Target, Mini-ribonuclease 3 from Bacillota: MDKKAVKQLSGLTLAYLGDAAWEIQVRTHLVASGLTRPHDLHERATHFVSAKAQAKLVKHLLDSQLLTEAEVGIFKRGRNSQSHSSAKNADIHSYRLATGLEALMGYLYLVDSDRFQTLTQASFAYLEEDKDES

Starting nanobody, numbered sequentially along the chain: QLQLVESGGGLVQAGGSMRLSCAASGTISKYIMGWHRQAPGKQRELVARIYVELSPYDDSVKGRFTISRDNTKNTVYLQMNSLKVEDTAVYYCAAVSSRDATPSGEYAYWGQGTQVTVSS

Predicted starting complex, target first:
Amino acid sequence: MDKKAVKQLSGLTLAYLGDAAWEIQVRTHLVASGLTRPHDLHERATHFVSAKAQAKLVKHLLDSQLLTEAEVGIFKRGRNSQSHSSAKNADIHSYRLATGLEALMGYLYLVDSDRFQTLTQASFAYLEEDKDES
Amino acid sequence: QLQLVESGGGLVQAGGSMRLSCAASGTISKYIMGWHRQAPGKQRELVARIYVELSPYDDSVKGRFTISRDNTKNTVYLQMNSLKVEDTAVYYCAAVSSRDATPSGEYAYWGQGTQVTVSS
Repeated sequence: MDKKAVKQLSGLTLAYLGDAAWEIQVRTHLVASGLTRPHDLHERATHFVSAKAQAKLVKHLLDSQLLTEAEVGIFKRGRNSQSHSSAKNADIHSYRLATGLEALMGYLYLVDSDRFQTLTQASFAYLEEDKDES
Repeated sequence: QLQLVESGGGLVQAGGSMRLSCAASGTISKYIMGWHRQAPGKQRELVARIYVELSPYDDSVKGRFTISRDNTKNTVYLQMNSLKVEDTAVYYCAAVSSRDATPSGEYAYWGQGTQVTVSS
């Protein structure tokens, strides 16, 4: 898609795409790590795809000032989107942060595949480091 | 306790290039690494930072400077191209654990600095 057209997409539309784009990267990452049993794959995936995990990740990216100004803008578009749905086991704050992350992922997936891959790898580095310290 | 040692500074003509190195005493993969600089009479300013492959830059150096890292050598680099007289400063390598990063952008570990002088 044309980058100008993608910038006109709503935060919820970008998050719709970003949910899938993030999920496929997570599943690829877990399979590549050697996990083969569906139960193990599903259990480990929650540390990446849950609203709580996504909220923790995007807070790290913001606090560390690792995103560009444009990327922060796309994140805010998703975070500030109004939606009636929320995850059963996450508060509204975590849900909004996760939607912001997904909007950013959907945006980069469409307009900048190299940046998308770079952000994904840094995200996995962070989440893998954090998993056993809770 | 992470120790950082900068090298590669010196005298260079305007328009020239220079590469700074920052050798760390331990594994850097969990750290946000940064280059700061301080010109005479001015406050220290952030130039570039890197976490994994995420590398934001100050606007004054975008397109001219590149930060990179080699985790196998525990080393961070700053490639500086198209140098200007106003780039003259002491350049400091700094680090903060990704878990300890805050919105204030404070770094926990600092090197002693390396002088870069750009002559016209």

All structures and outcomes below were computed rather than measured, and real binding may differ.

## Trial 1: P103G

The call for P103G in the binder's CDR3: predicted binding was down. The proline had rested against target D63, with a backbone hydrogen bond to target Q65. The variant could not be placed reliably, perhaps because glycine made the loop too flexible. The starting design remained the parent.

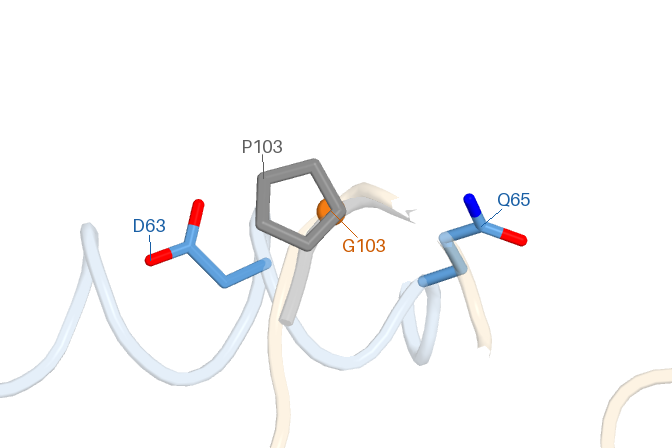
P103G near target D63 and Q65, with the old side chain gray, the new one orange and target residues blue. These views use one predicted model apiece and draw its polar contacts as dashes; some don't hold up in repeat predictions, and the text doesn't count them.

## Trial 2: R99Y

A quick pass on R99Y in CDR3: it seemed to help predicted binding. Arginine had formed salt bridges with target E129 and E133. Tyrosine gave those up but lay against target Y126, E129, D130 and E133, hydrogen bonding to the backbone of the first three. Binder S55 also gained a backbone hydrogen bond to target R115. The broader contact may have helped in this background, and the variant became the parent.

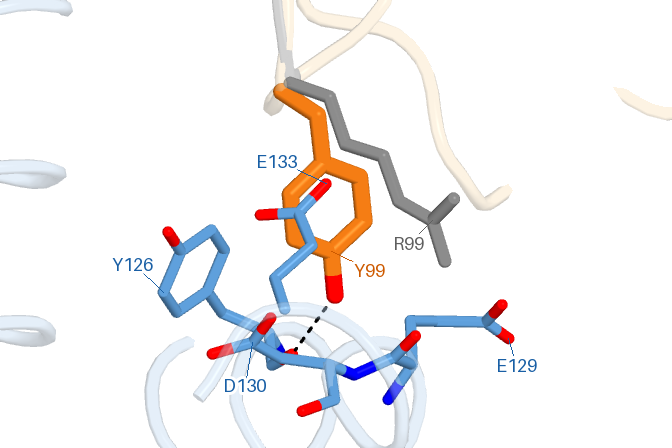
R99Y beside target Y126, E129, D130 and E133.

## Trial 3: I50L/S98A/Y99F

Here I50L/S98A/Y99F sharply lowered modelled binding. Binder I50 and S98 had only grazed the target, whereas Y99 had hydrogen bonded to its backbone. Losing the tyrosine hydroxyl was one plausible cause, but with three edits and no dependable structure, none could be singled out.

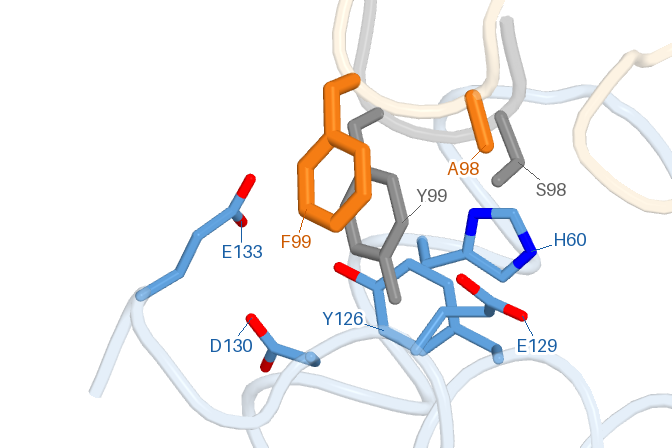
Y99F and S98A laid onto the parent's pose, near target H60, Y126, E129 and D130.

## Trial 4: Y51I

Y51I in the binder's CDR2, compared with the parent, produced much looser predicted binding. Tyrosine had contacted target H60, L66, A122 and Y126 and hydrogen bonded to the Y126 backbone. The variant found no convincing placement. Isoleucine, shorter and without a hydroxyl, probably could not reach the same partners.

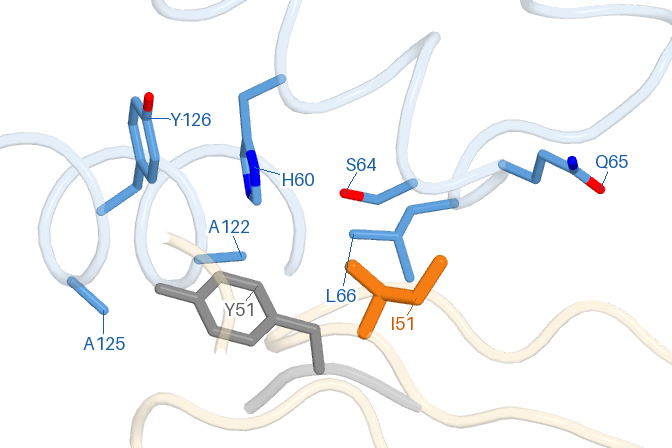
Y51I laid onto the parent's pose, among target H60, L66, A122 and Y126.

## Trial 5: V52E/L54D/S55W

V52E/L54D/S55W likely made the nanobody a far looser binder than the parent, by prediction. Binder V52 had touched target A122, L54 had nestled among target L66, R115, T118, L119 and A122, and the S55 backbone had bonded to R115. Burying two carboxylates on this largely nonpolar patch would probably be costly, though the bulky tryptophan could also have contributed. The variant's position was uncertain.

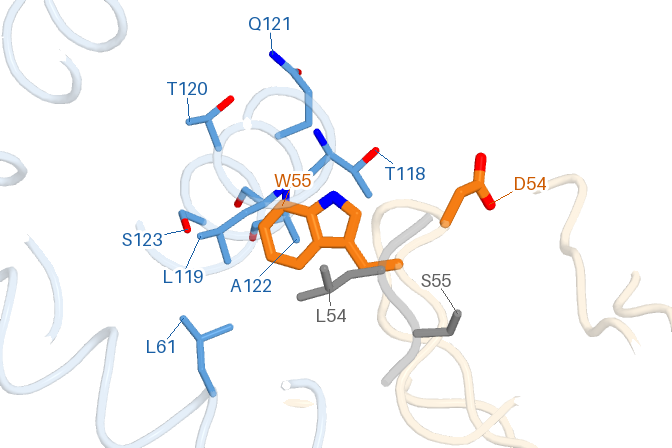
L54D and S55W laid onto the parent's pose, near target T118, L119 and A122.

## Trial 6: Y51A/S98R/Y99R

The call for Y51A/S98R/Y99R: computed binding was far down. The binder lost two well-connected tyrosines and gained a long side chain where S98 had skimmed target H60, S64 and Y126. No reliable complex emerged. Trial 4 made the loss of Y51 a reasonable suspect, although it was not isolated here.

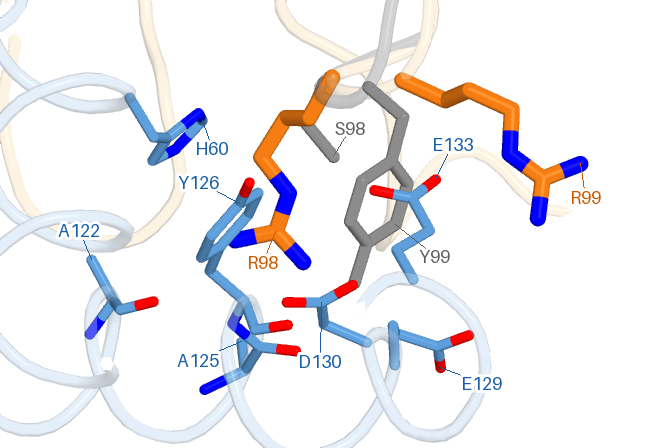
Y99R and S98R laid onto the parent's pose, near target H60, Y126, E129 and E133.

## Trial 7: I32V/Y99R/A101V

Here I32V/Y99R/A101V greatly raised predicted binding, and the variant became the parent. In CDR1, V32 kept the contact with target S64, while V101 in CDR3 reached target D63 as well as S64. Restored R99 traded the tyrosine's hydrogen bonds for a salt bridge to target E133. Binder P56 picked up target T68, and binder P103 lost its bond to target Q65.

Only the two valines now differed from the start, so the gain over that design belonged to the pair, possibly through a better fit around target S64.

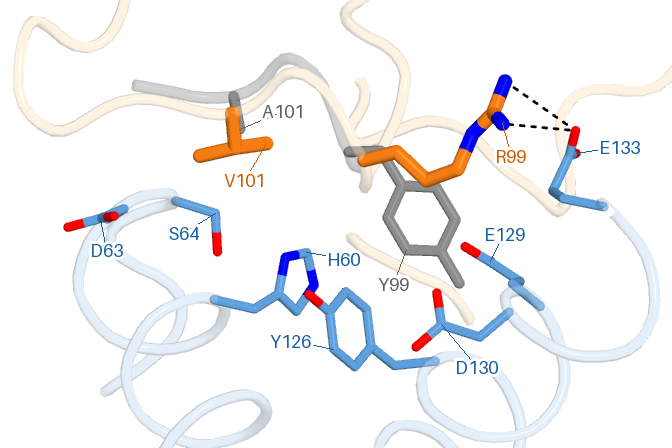
Y99R and A101V with target D63, S64, Y126 and E133.

## Trial 8: Y51F

Y51F in the binder, compared with the parent, produced much looser modelled binding. The ring still met target H60, L66, A122 and Y126, but the hydrogen bonds to target E129 and the Y126 backbone vanished. Binder S55 and Y57 also lost contacts with target R115, as did binder P56 with target T68. Since only the hydroxyl was removed, its bonds appeared to help hold CDR2 in place.

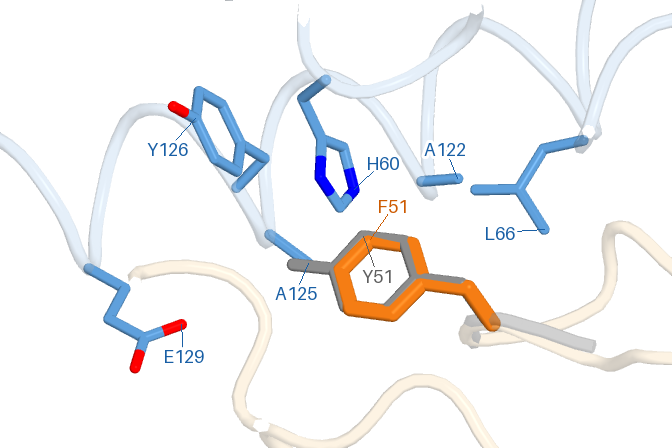
Y51F among target H60, L66, A122, Y126 and E129.

## Trial 9: E53H/P56Y/V101H

A quick pass on E53H/P56Y/V101H: it seemed to hurt predicted binding. Binder position 53 stayed marginal to target T118, Y56 added target L67, and H101 added target H60. Among other shifts, binder Y51 lost its bond to the target Y126 backbone. The larger rings may have gained contact at that anchor's expense.

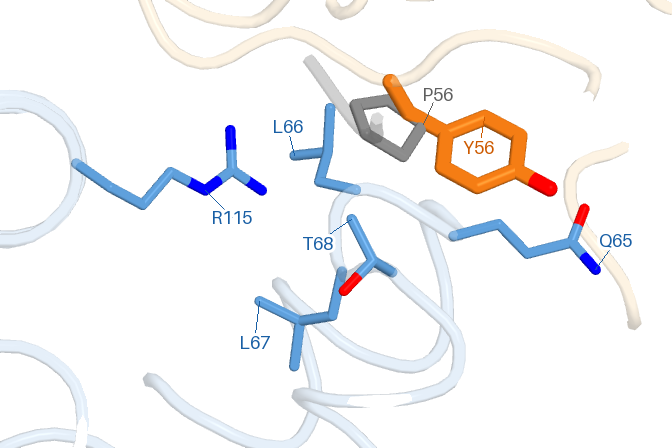
P56Y beside target L66, L67 and T68.

## Trial 10: P56I

Here P56I raised computed binding and was carried forward. Isoleucine kept proline's contacts with target L66 and T68 and added L67. Binder R49 reached target L66, and binder P103 regained its bond to target Q65. Binder L54 traded target T118 for R115, which binder Y57 no longer touched. Either the added reach or release from proline's backbone constraint could have improved the fit.

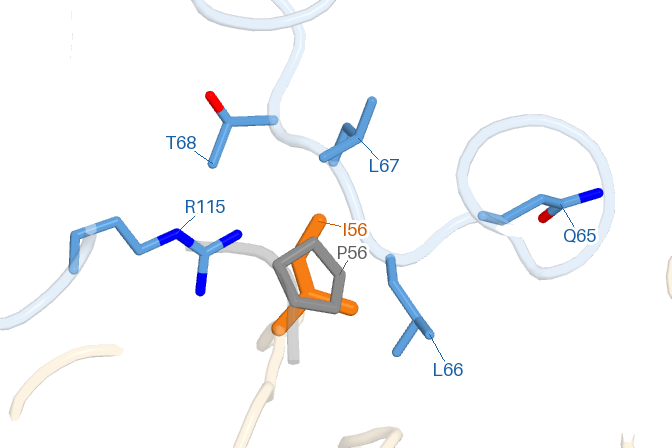
P56I along target Q65, L66, L67 and T68.

## Trial 11: R49P/I56N/T102G

R49P/I56N/T102G likely made the nanobody a tighter binder than the parent, by prediction, and all three edits were kept. Binder P49 retained target L66 but gave up arginine's bond to the target Q65 backbone. Binder N56 bonded to the backbone of target Q65 and L67, plausibly because an amide suits exposed loop backbone.

Position 102 stayed peripheral. Framework L46 met target Q65, binder V32 and L54 regained target S64 and T118 respectively, and binder P103 lost its hold on target D63 and Q65. Credit could not be divided among the edits.

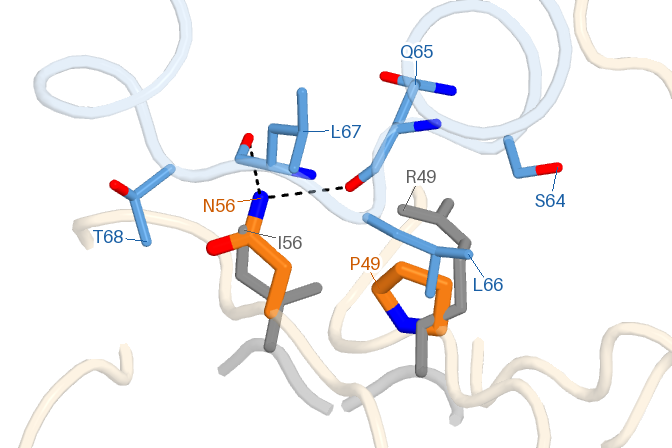
I56N and R49P along target Q65, L66, L67 and T68.

## Trial 12: R99Y/G102S/P103E

The call for R99Y/G102S/P103E: predicted binding was flat, so the parent stayed. Binder Y99 exchanged the salt bridge with target E133 for bonds to the target Y126 and D130 backbone. Binder E103 paired with target K59, and S102 hardly reached target D63. Binder K30 and Y51 both lost contacts with target E129, perhaps offsetting the gains.

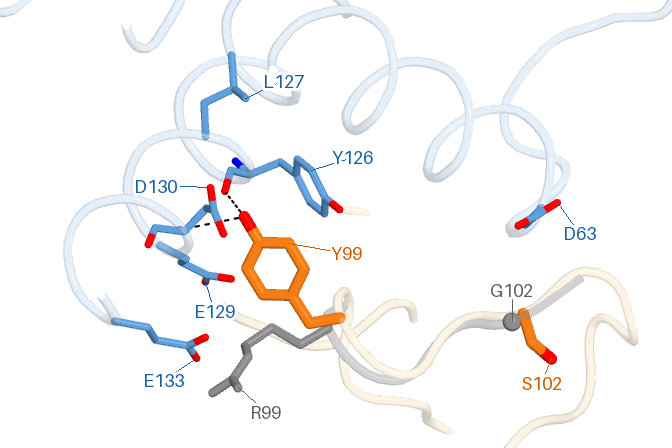
R99Y and G102S with target D63, Y126, D130 and E133.

## Trial 13: S55E

A quick pass on S55E: it seemed neutral for predicted binding and was not kept. Both binder residues bonded to target R115 through their backbone, which probably explained the indifference. The added carboxylate formed no salt bridge with that arginine.

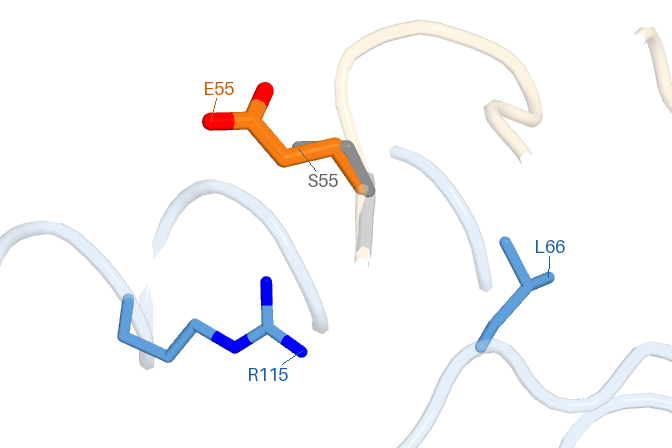
S55E near target L66 and R115.

## Trial 14: S98F

Here S98F kept modelled binding steady and was not retained. Phenylalanine preserved the backbone bond to target H60 and settled against target L57, H60, L61, L66 and Y126, while binder R99 gained a salt bridge to target D130. However, target E129 lost its hydrogen bonds from binder S98 and Y51. New nonpolar burial may only have repaid those losses.

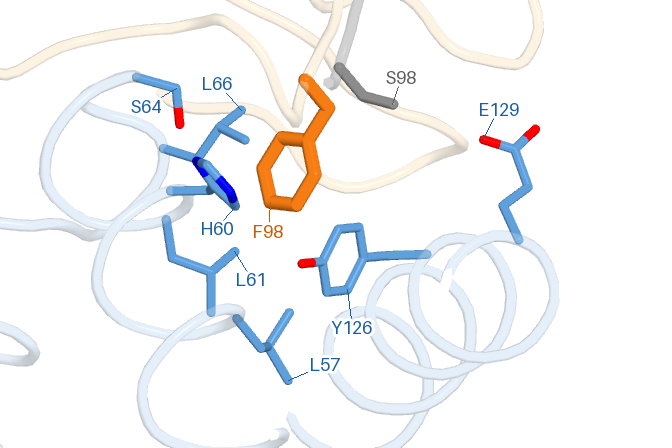
S98F among target L57, H60, L61, L66, Y126 and E129.

## Trial 15: V32K/N56R/R99H

V32K/N56R/R99H in the binder, compared with the parent, produced looser predicted binding. K32 added a bond to the target S64 backbone. R56 spread along target Q65 to T68 but lost the bond to L67, and H99 swapped the salt bridge with target E133 for bonds to the Y126 and D130 backbone. This mixed exchange did not clearly explain the decline.

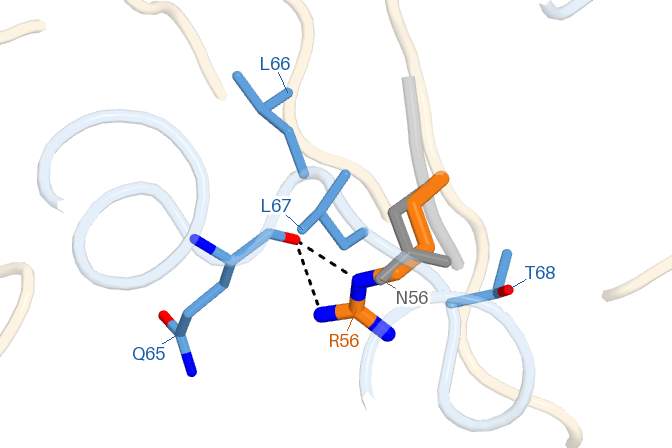
N56R along target Q65, L66, L67 and T68.

## Trial 16: S55T/R99L/G102S

S55T/R99L/G102S likely left predicted binding neither tighter nor looser than the parent's. Binder T55 kept the backbone bond to target R115, S102 remained marginal, and binder P103 regained target D63. L99 lost the salt bridge to target E133 but leaned on Y126, E129 and D130, possibly an even trade. The parent was unchanged.

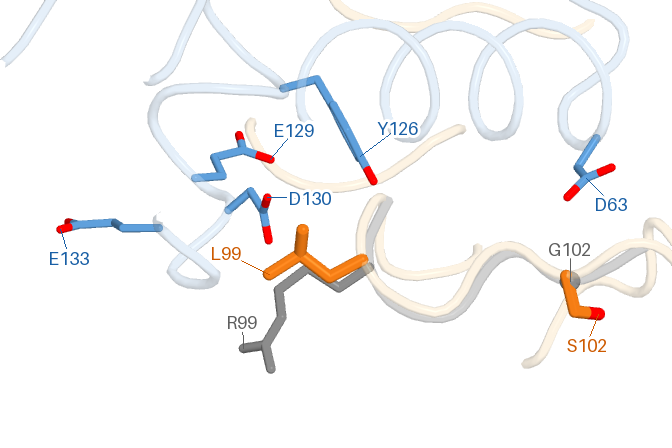
R99L and G102S with target D63, Y126, E129, D130 and E133.

## Final design

The best design came from trial 11 and carried I32V/R49P/P56N/A101V/T102G. It was predicted to bind far better than the start, with a confidently modelled interface.

Final sequence: QLQLVESGGGLVQAGGSMRLSCAASGTISKYVMGWHRQAPGKQRELVAPIYVELSNYDDSVKGRFTISRDNTKNTVYLQMNSLKVEDTAVYYCAAVSSRDVGPSGEYAYWGQGTQVTVSS

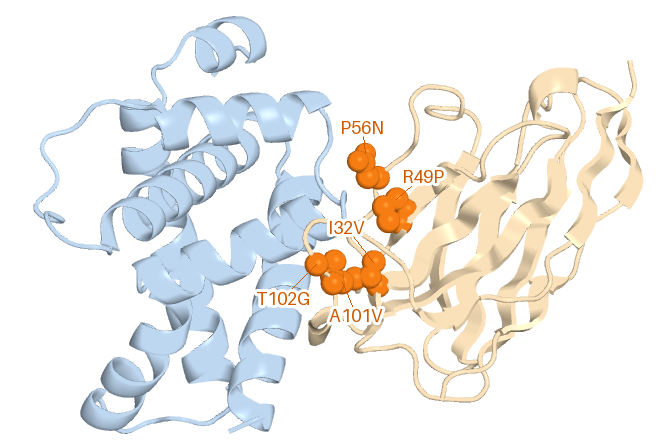
The final complex, with the target pale blue, the binder pale orange and side chains that differ from the start as orange spheres.

The predictions favored an interface built on CDR2. Binder position 51 needed tyrosine, with its ring against target L66, A122 and Y126 and its hydroxyl available to target E129 and the Y126 backbone. Nonpolar V52 and L54 appeared to suit the patch around target A122, though they were only changed as part of a group. At binder position 56, isoleucine improved on proline, and asparagine, alongside P49 and G102, did better still while bonding to the target loop's backbone. The binder's V32 and V101 were favored as a pair around target D63 and S64.

Other binder positions were more permissive: 55 accepted serine, glutamate or threonine, 98 serine or phenylalanine, and 99 arginine, tyrosine or leucine, depending on the accompanying edits. The predictions argued against replacing Y51, even with phenylalanine, and against glycine at 103. Acidic residues at 52 and 54, and tyrosine or arginine at 56, appeared only in combinations that fared worse.